The target was a GAF domain-containing protein from Paenibacillus.

Target sequence: MNNKSAFQLELDEARAQCGYDFMGLAMVQPAEYHYVIRWVYVSGNRNERYRRIVLRSGKGIAGIVFKTGKPLLIPSMEQYAEADSLFNYPIVQSEQLRSVVAVPIWREGRVEGVLLGAYRDDRCVTEMMLQQLIRQAQDGFQNIHGIEEVSP

Starting minibinder: SKLSKKTYDIIDPFFDSLAKRLEKKHPGIDGIILDVNEPEYSDAASLDLYVLINGEIKFFSKEFNKKSDPNSYSFFQKIFDEFFKEVLQ

Structure prediction before any mutation:
Amino acid sequence: MNNKSAFQLELDEARAQCGYDFMGLAMVQPAEYHYVIRWVYVSGNRNERYRRIVLRSGKGIAGIVFKTGKPLLIPSMEQYAEADSLFNYPIVQSEQLRSVVAVPIWREGRVEGVLLGAYRDDRCVTEMMLQQLIRQAQDGFQNIHGIEEVSP
Amino acid sequence: SKLSKKTYDIIDPFFDSLAKRLEKKHPGIDGIILDVNEPEYSDAASLDLYVLINGEIKFFSKEFNKKSDPNSYSFFQKIFDEFFKEVLQ
Repeated sequence: MNNKSAFQLELDEARAQCGYDFMGLAMVQPAEYHYVIRWVYVSGNRNERYRRIVLRSGKGIAGIVFKTGKPLLIPSMEQYAEADSLFNYPIVQSEQLRSVVAVPIWREGRVEGVLLGAYRDDRCVTEMMLQQLIRQAQDGFQNIHGIEEVSP
Repeated sequence: SKLSKKTYDIIDPFFDSLAKRLEKKHPGIDGIILDVNEPEYSDAASLDLYVLINGEIKFFSKEFNKKSDPNSYSFFQKIFDEFFKEVLQ
């Protein structure tokens, strides 16, 4: 049976305390010539489609945050979604997210992950929520170094 | 009917392996998404693979029967080997 990791528990607690409809923790994983970004832990997800998304730097919300090393605050996806494509915002489409904040997790001068919080209703993420998420990324999710996926 | 968790437990590791193999062979790949399409009122399902290559989306699809194939390791191994070959063509 699956063991719930400390990161999953930490993500679940953060979601409950902050009141997000969905939270995700993406991790940067090495590949032959570059890094790929994958959603490894999610909380409040409606489906398991996140498991089947693999993105390079600059693709999707997680890829953009990894590439820039900077937070991304999108109070309304509707105002942002003029030119939707499958690879621009796959987590947003799969989880029906309407308001999104995402921040890089910096460790030893590198982005090792991306932490995302989101609403599905008419609430909008704010600058204050962004600052709170930055603090969670700084203070939490310790030892986030790459995780190898285990085959069943 | 719906595919079981056991079927997804077979599909997901094959997808992970396919993604790693493709990234190794094709440096122009910027994203890979697999959609498992299981229409409610059909025994047919499909694996729909989307690959972003040099800014263009390529689409590949393999149908299977929800009731006769879903727990066959060798069946899904064949499908994912075919995806690998087709993407590299």

However plausible they seem, the structures and binding effects described here were all computed, and none was measured.

The first variant had phenylalanine in place of the binder's Tyr8 and serine in place of Asp9. In their presence, predicted binding appeared greatly diminished. Tyr8, in the first helix, had rested against the target's Arg52, while Asp9 had no lasting contact. The variant could not be placed reliably on the target, and the starting design remained the current lead.

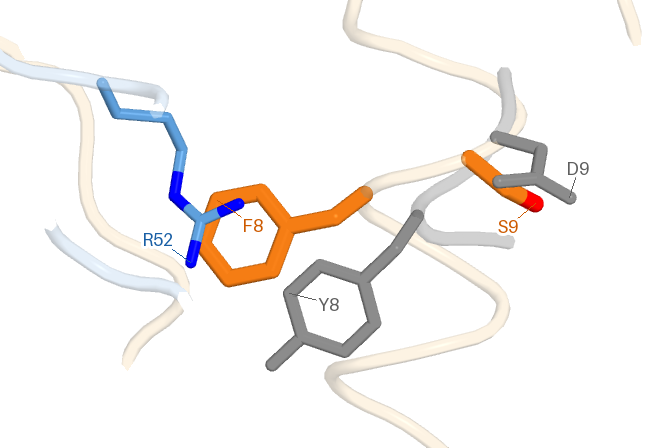
Phe8 and Ser9 overlaid on the earlier pose near target Arg52, with old side chains gray, new ones orange and target residues blue. Throughout, dashed lines are the polar contacts of just the one model drawn; the description keeps to bonds found in a majority of the models.

Once valine stood in place of Ile32 and tyrosine in place of Leu52, the binder was predicted to grip far more loosely than the current lead. Ile32, in the first strand, had formed a backbone hydrogen bond with the target's Val54, and Leu52, in the second, had touched its Lys59 and Phe87. Tyrosine may have been too bulky, but no dependable pose emerged to show it.

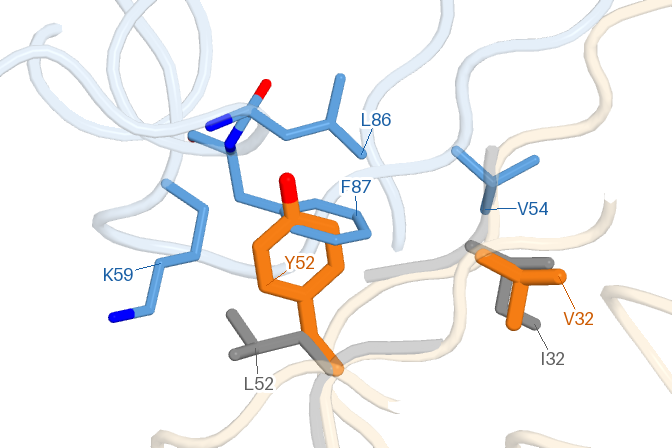
Val32 and Tyr52 overlaid near target Val54, Lys59, Leu86 and Phe87.

With serine in place of Asp9 alone, computed binding came out much weaker, again without a settled pose. Contacts did not explain this, since Asp9 had no steady partner on the target. This replacement could account for the first variant's loss, leaving the effect of Phe8 unknown.

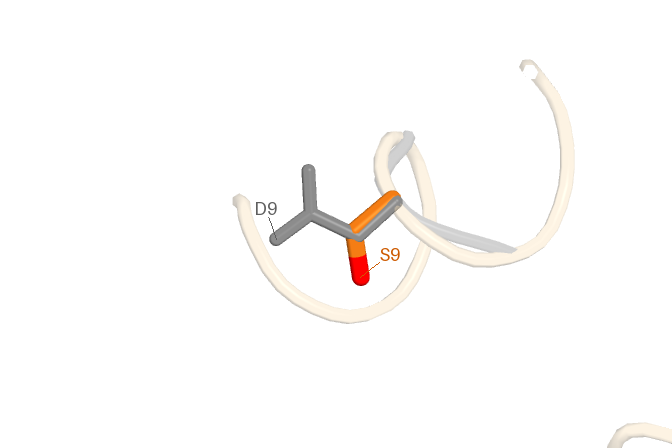
Ser9 overlaid on the earlier pose, with no target residue close enough to draw.

In the presence of glutamate in place of Asp30 and valine in place of Gly31, modelled binding fell sharply. Asp30 had held the target's Arg56 through a backbone hydrogen bond and a salt bridge, while Gly31 had grazed its Val54, Leu55 and Phe87. The new pose was uncertain, but valine may have crowded a spot that suited glycine's lack of a side chain.

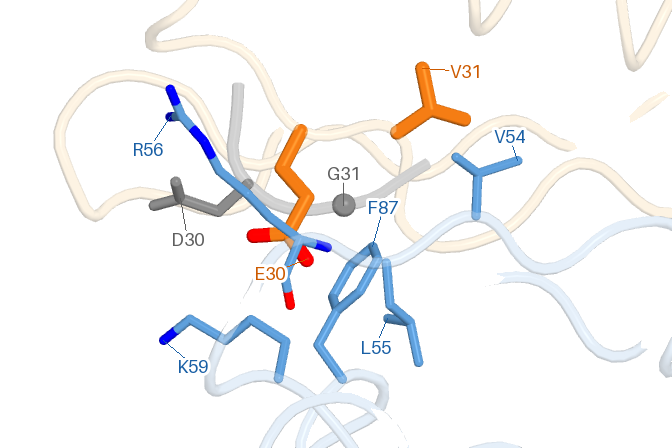
Glu30 and Val31 overlaid near target Val54, Leu55, Arg56, Lys59 and Phe87.

Once isoleucine stood in place of Leu34, the expected grip was far looser. Leu34 had lain against the target's Arg52 and paired with its backbone. Isoleucine branches closer to the main chain, which perhaps disturbed that fit, although no reliable complex was found.

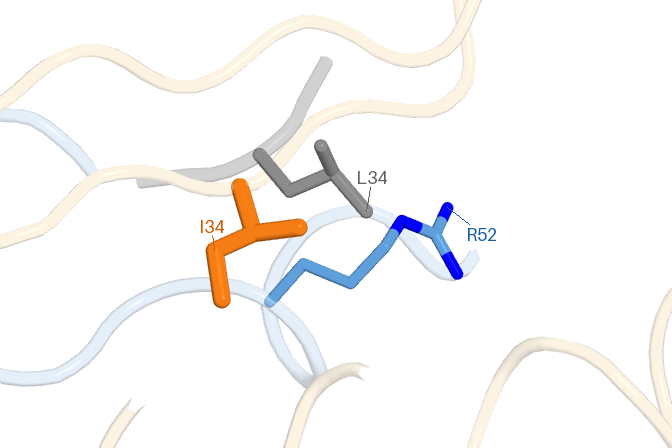
Ile34 overlaid near target Arg52.

With tyrosine in place of Ile33 and isoleucine in place of Val51, predicted binding came out much weaker. Ile33 had nestled among the target's Ile53, Leu86, Phe87 and Pro90, whereas Val51 had only brushed Phe87. The variant's position was unresolved, but a large ring with a hydroxyl plausibly suited this nonpolar patch poorly.

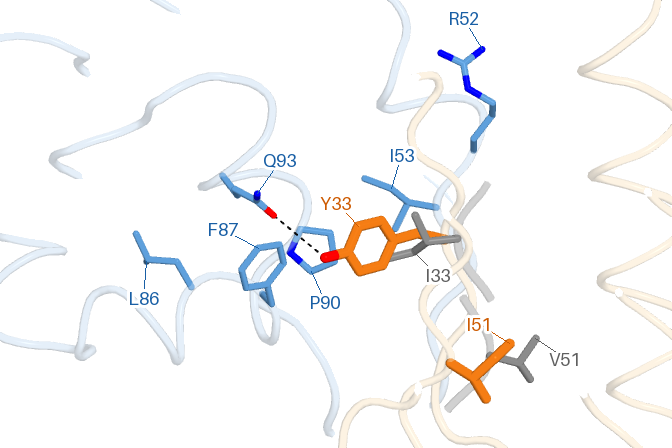
Tyr33 and Ile51 near target Ile53, Leu86, Phe87 and Pro90.

In the presence of glutamine in place of Asp12, computed binding appeared greatly reduced. Asp12, on the first helix, had formed a salt bridge with the target's Arg52. Neutral glutamine cannot supply that charge pairing, a likely reason why no convincing pose remained.

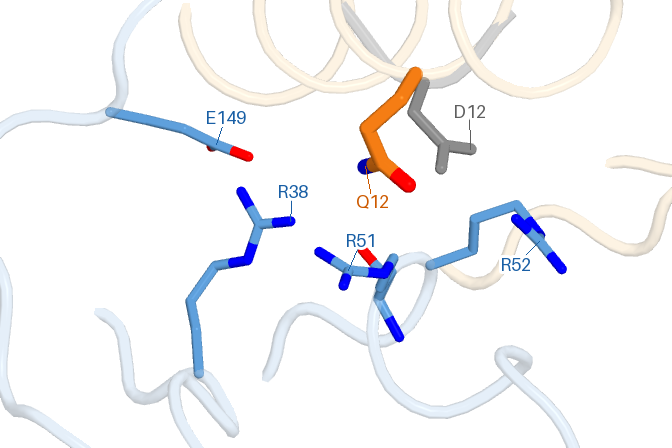
Gln12 overlaid near target Arg38, Arg51, Arg52 and Glu149.

Once tyrosine stood in place of Phe15 and glutamine in place of Asp16, the modelled grip loosened drastically. Phe15 had leaned on the target's Arg52 and Val54, and Asp16 had formed a salt bridge with its Arg38. Either the added hydroxyl or the lost charge could explain why the complex became uncertain.

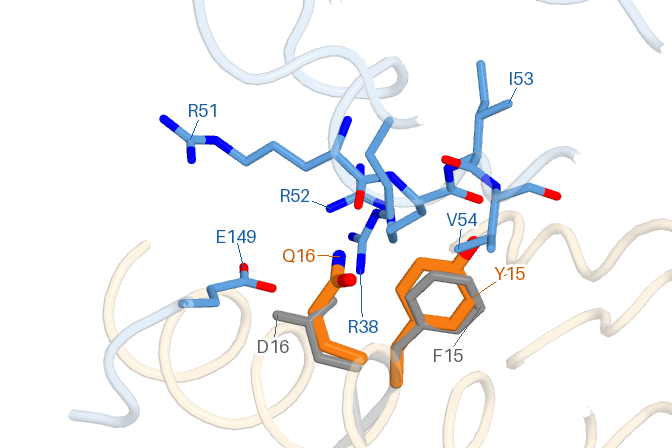
Tyr15 and Gln16 overlaid near target Arg38, Arg52 and Val54.

With tryptophan in place of Phe15 and valine in place of Leu52, expected binding came out far weaker. One replacement enlarged the ring beside the target's Val54, and the other shortened the side chain reaching its Lys59 and Phe87. Without a trustworthy pose, crowding and lost packing could not be told apart.

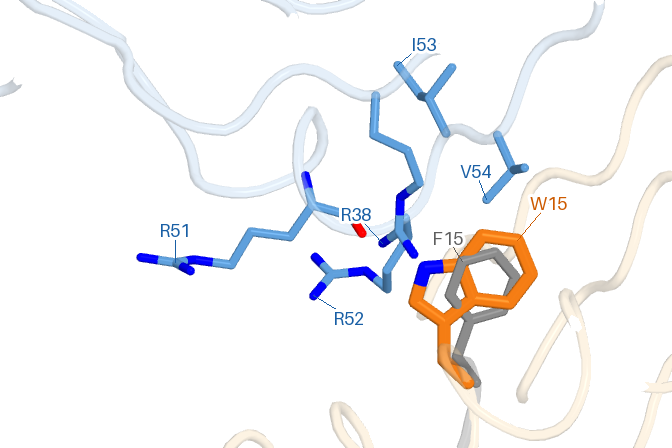
Trp15 overlaid near target Arg38, Arg52 and Val54.

In the presence of lysine in place of Ile29 and phenylalanine in place of Ile57, predicted binding dropped steeply. The backbone of Ile29, in a loop, had hydrogen-bonded to the target's Arg56, and Ile57, in the third strand, had touched its Phe87. No pose was reliable, though positive charge near arginine or added bulk near Phe87 might have interfered.

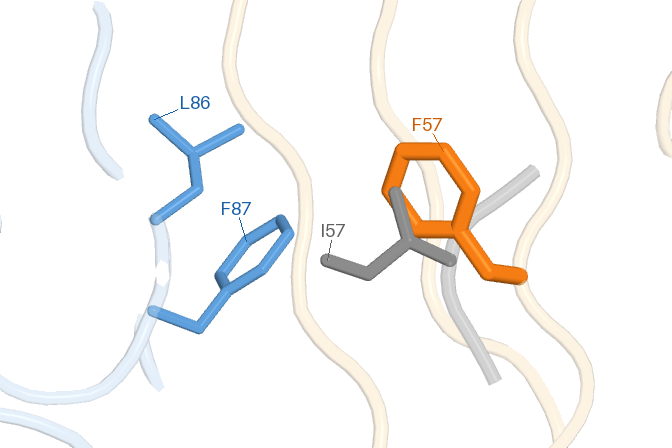
Phe57 overlaid near target Leu86 and Phe87.

Once leucine stood in place of Glu23, the binder was predicted to grip far more tightly. Both side chains, projecting from the first helix, met the target's Val36. Leucine probably made the better partner because it can cover a nonpolar surface without the cost of stripping water from a charge. This variant became the current lead.

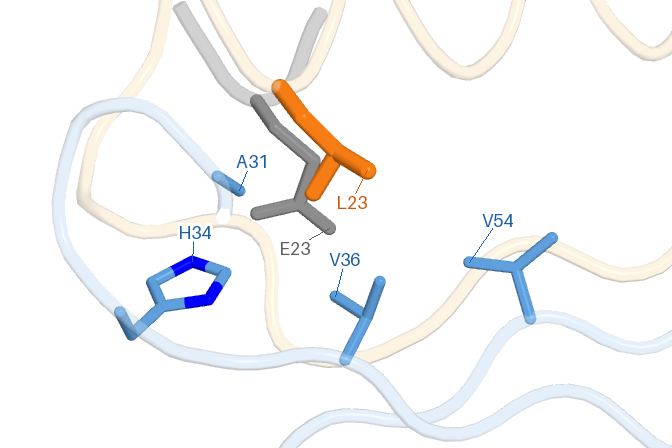
Leu23 near target Ala31, His34, Val36 and Val54.

With leucine in place of Ile33 and phenylalanine in place of Tyr50, computed binding came out weaker than for the current lead. Phe50 kept tyrosine's contacts with the target's Leu86 and Phe87. Leu33 still reached Leu86, Phe87 and Pro90 but lost the target's Ile53, suggesting that shape mattered, although the missing hydroxyl at position 50 could also have contributed.

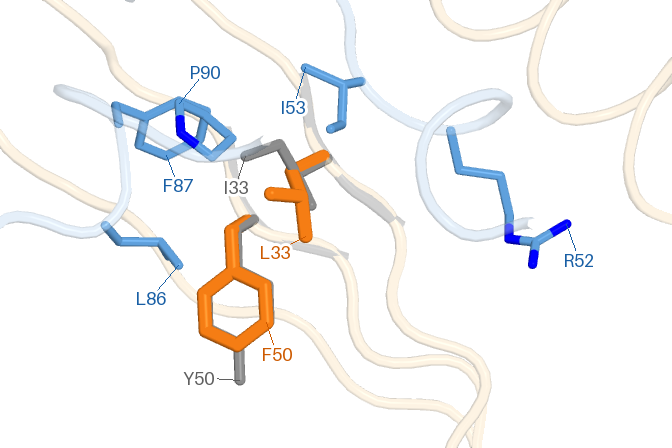
Leu33 and Phe50 near target Ile53, Leu86, Phe87 and Pro90.

In the presence of tyrosine in place of Asp30 and asparagine in place of Ile33, modelled binding appeared greatly diminished. Tyrosine removed the charge that had paired with the target's Arg56, and asparagine put a polar amide where isoleucine had met the nonpolar patch. Either could have caused the loss of a defined pose.

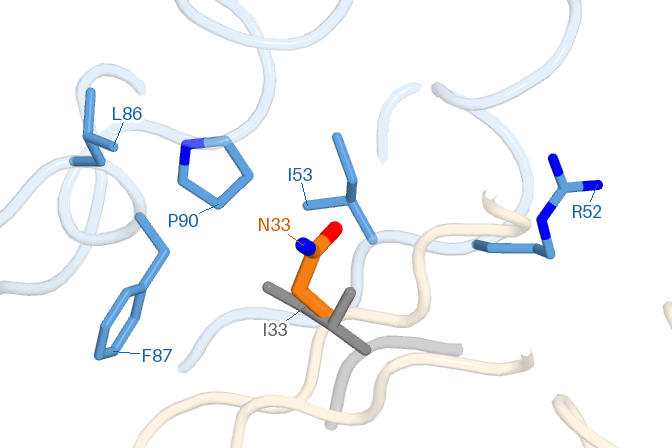
Asn33 near target Ile53, Leu86, Phe87 and Pro90.

Once glutamate stood in place of Asp30 and asparagine in place of Asp35, the expected grip was tighter. The longer Glu30 kept the backbone bond to the target's Arg56 but moved its salt bridge to Lys59. Asp35 had skimmed the target's Arg49, and Asn35 had no steady contact. Both replacements entered the current lead, their separate effects unknown. Glutamate's acceptability here cast suspicion on Val31 in the earlier pairing.

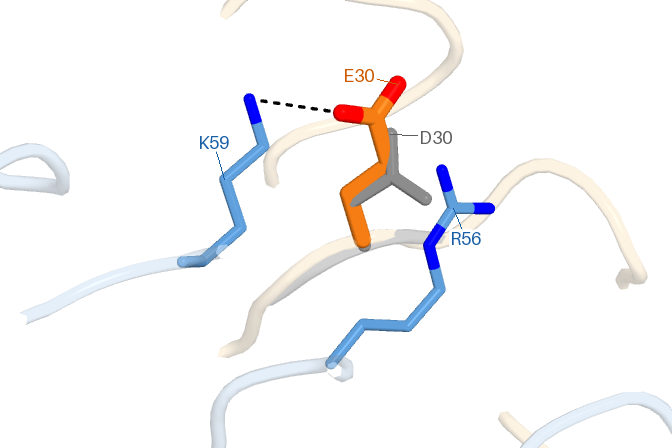
Glu30 near target Arg56 and Lys59.

With aspartate in place of Pro39 and threonine in place of Ile57, predicted binding came out stronger. Loop position 39 had no lasting target contact before or after, and the smaller Thr57 still touched the target's Phe87. The contacts left the gain unexplained, and both replacements were carried forward.

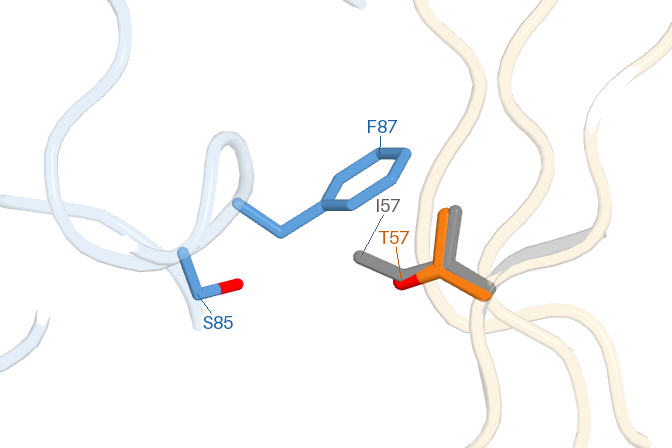
Thr57 near target Ser85 and Phe87.

In the presence of valine in place of Pro27 and isoleucine in place of Val51, computed binding appeared essentially unaffected. Val27 met the target's Tyr33 as proline had, and Ile51 still only brushed its Phe87. The current lead stayed, and this tolerance suggested that tyrosine at binder position 33 had caused the earlier loss alongside Ile51.

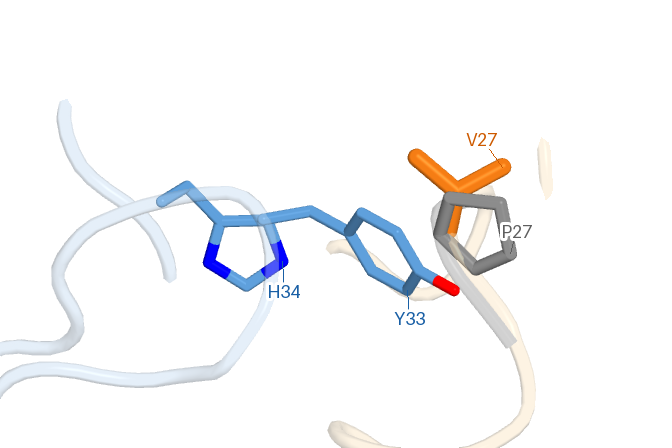
Val27 near target Tyr33 and His34.

Once leucine stood in place of Ile32 and arginine in place of Ile33, the modelled grip was far looser, with no credible pose. Arginine brought charge to the target's nonpolar patch, a probable mismatch, but Leu32 might also have upset the backbone pairing with its Val54.

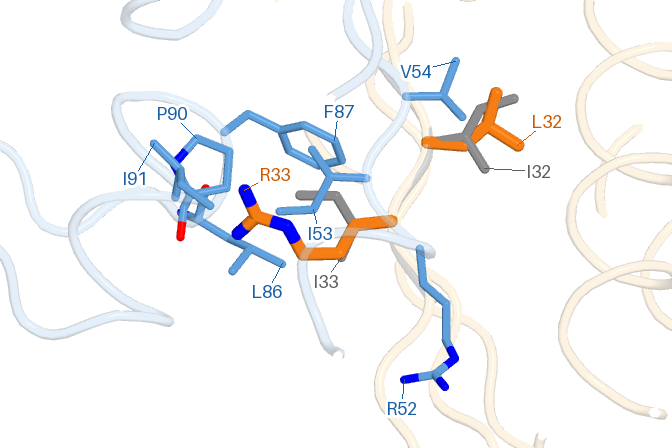
Leu32 and Arg33 overlaid near target Ile53, Val54, Leu86, Phe87 and Pro90.

With valine in place of Phe15, predicted binding came out weaker. Val15 still touched the target's Arg52 but no longer reached its Val54, against which the binder's Ala19 and Ile32 now settled. Binder Leu23 lost the target's Val36, and binder Ile33 lost its Leu86 and Phe87. The ring had apparently supported packing well beyond its own site.

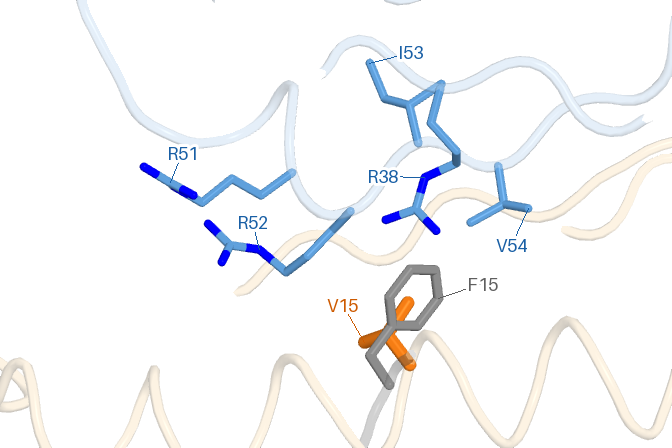
Val15 near target Arg38, Arg52 and Val54.

The best design overall carried Leu23, Glu30, Asn35, Asp39 and Thr57, and was predicted to bind far better than the starting minibinder, through a confidently modelled interface.

Final sequence: SKLSKKTYDIIDPFFDSLAKRLLKKHPGIEGIILNVNEDEYSDAASLDLYVLINGETKFFSKEFNKKSDPNSYSFFQKIFDEFFKEVLQ

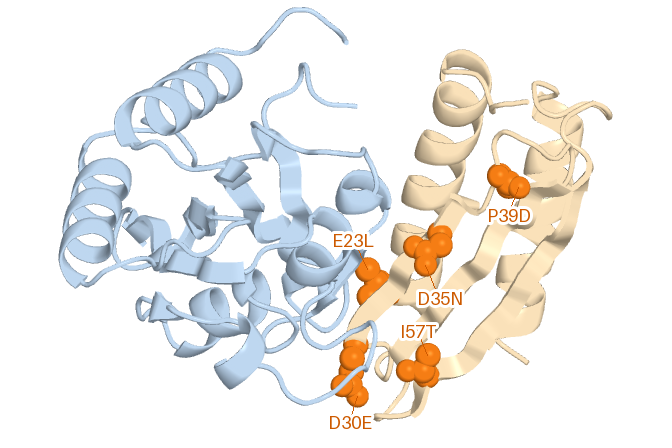
The final complex, with the target pale blue, the binder pale orange and changed side chains as orange spheres.

The predictions favored a binder whose strand paired, at positions 30, 32 and 34, with the backbone of the target's Arg56, Val54 and Arg52. Acidic side chains at binder positions 12, 16 and 30 complemented the target's Arg52, Arg38 and Lys59. Nonpolar packing came from Phe15 against the target's Val54, Leu23 against its Val36, and Ile33, Tyr50 and Leu52 around its Phe87, with Leu23 giving the clearest gain.

The predictions disfavored neutralizing Asp12, shrinking Phe15, and putting isoleucine at binder position 34 or serine at position 9. Paired replacements also argued, less directly, against enlarging Gly31 or Phe15 and against altering Ile32, Ile33 or Leu52.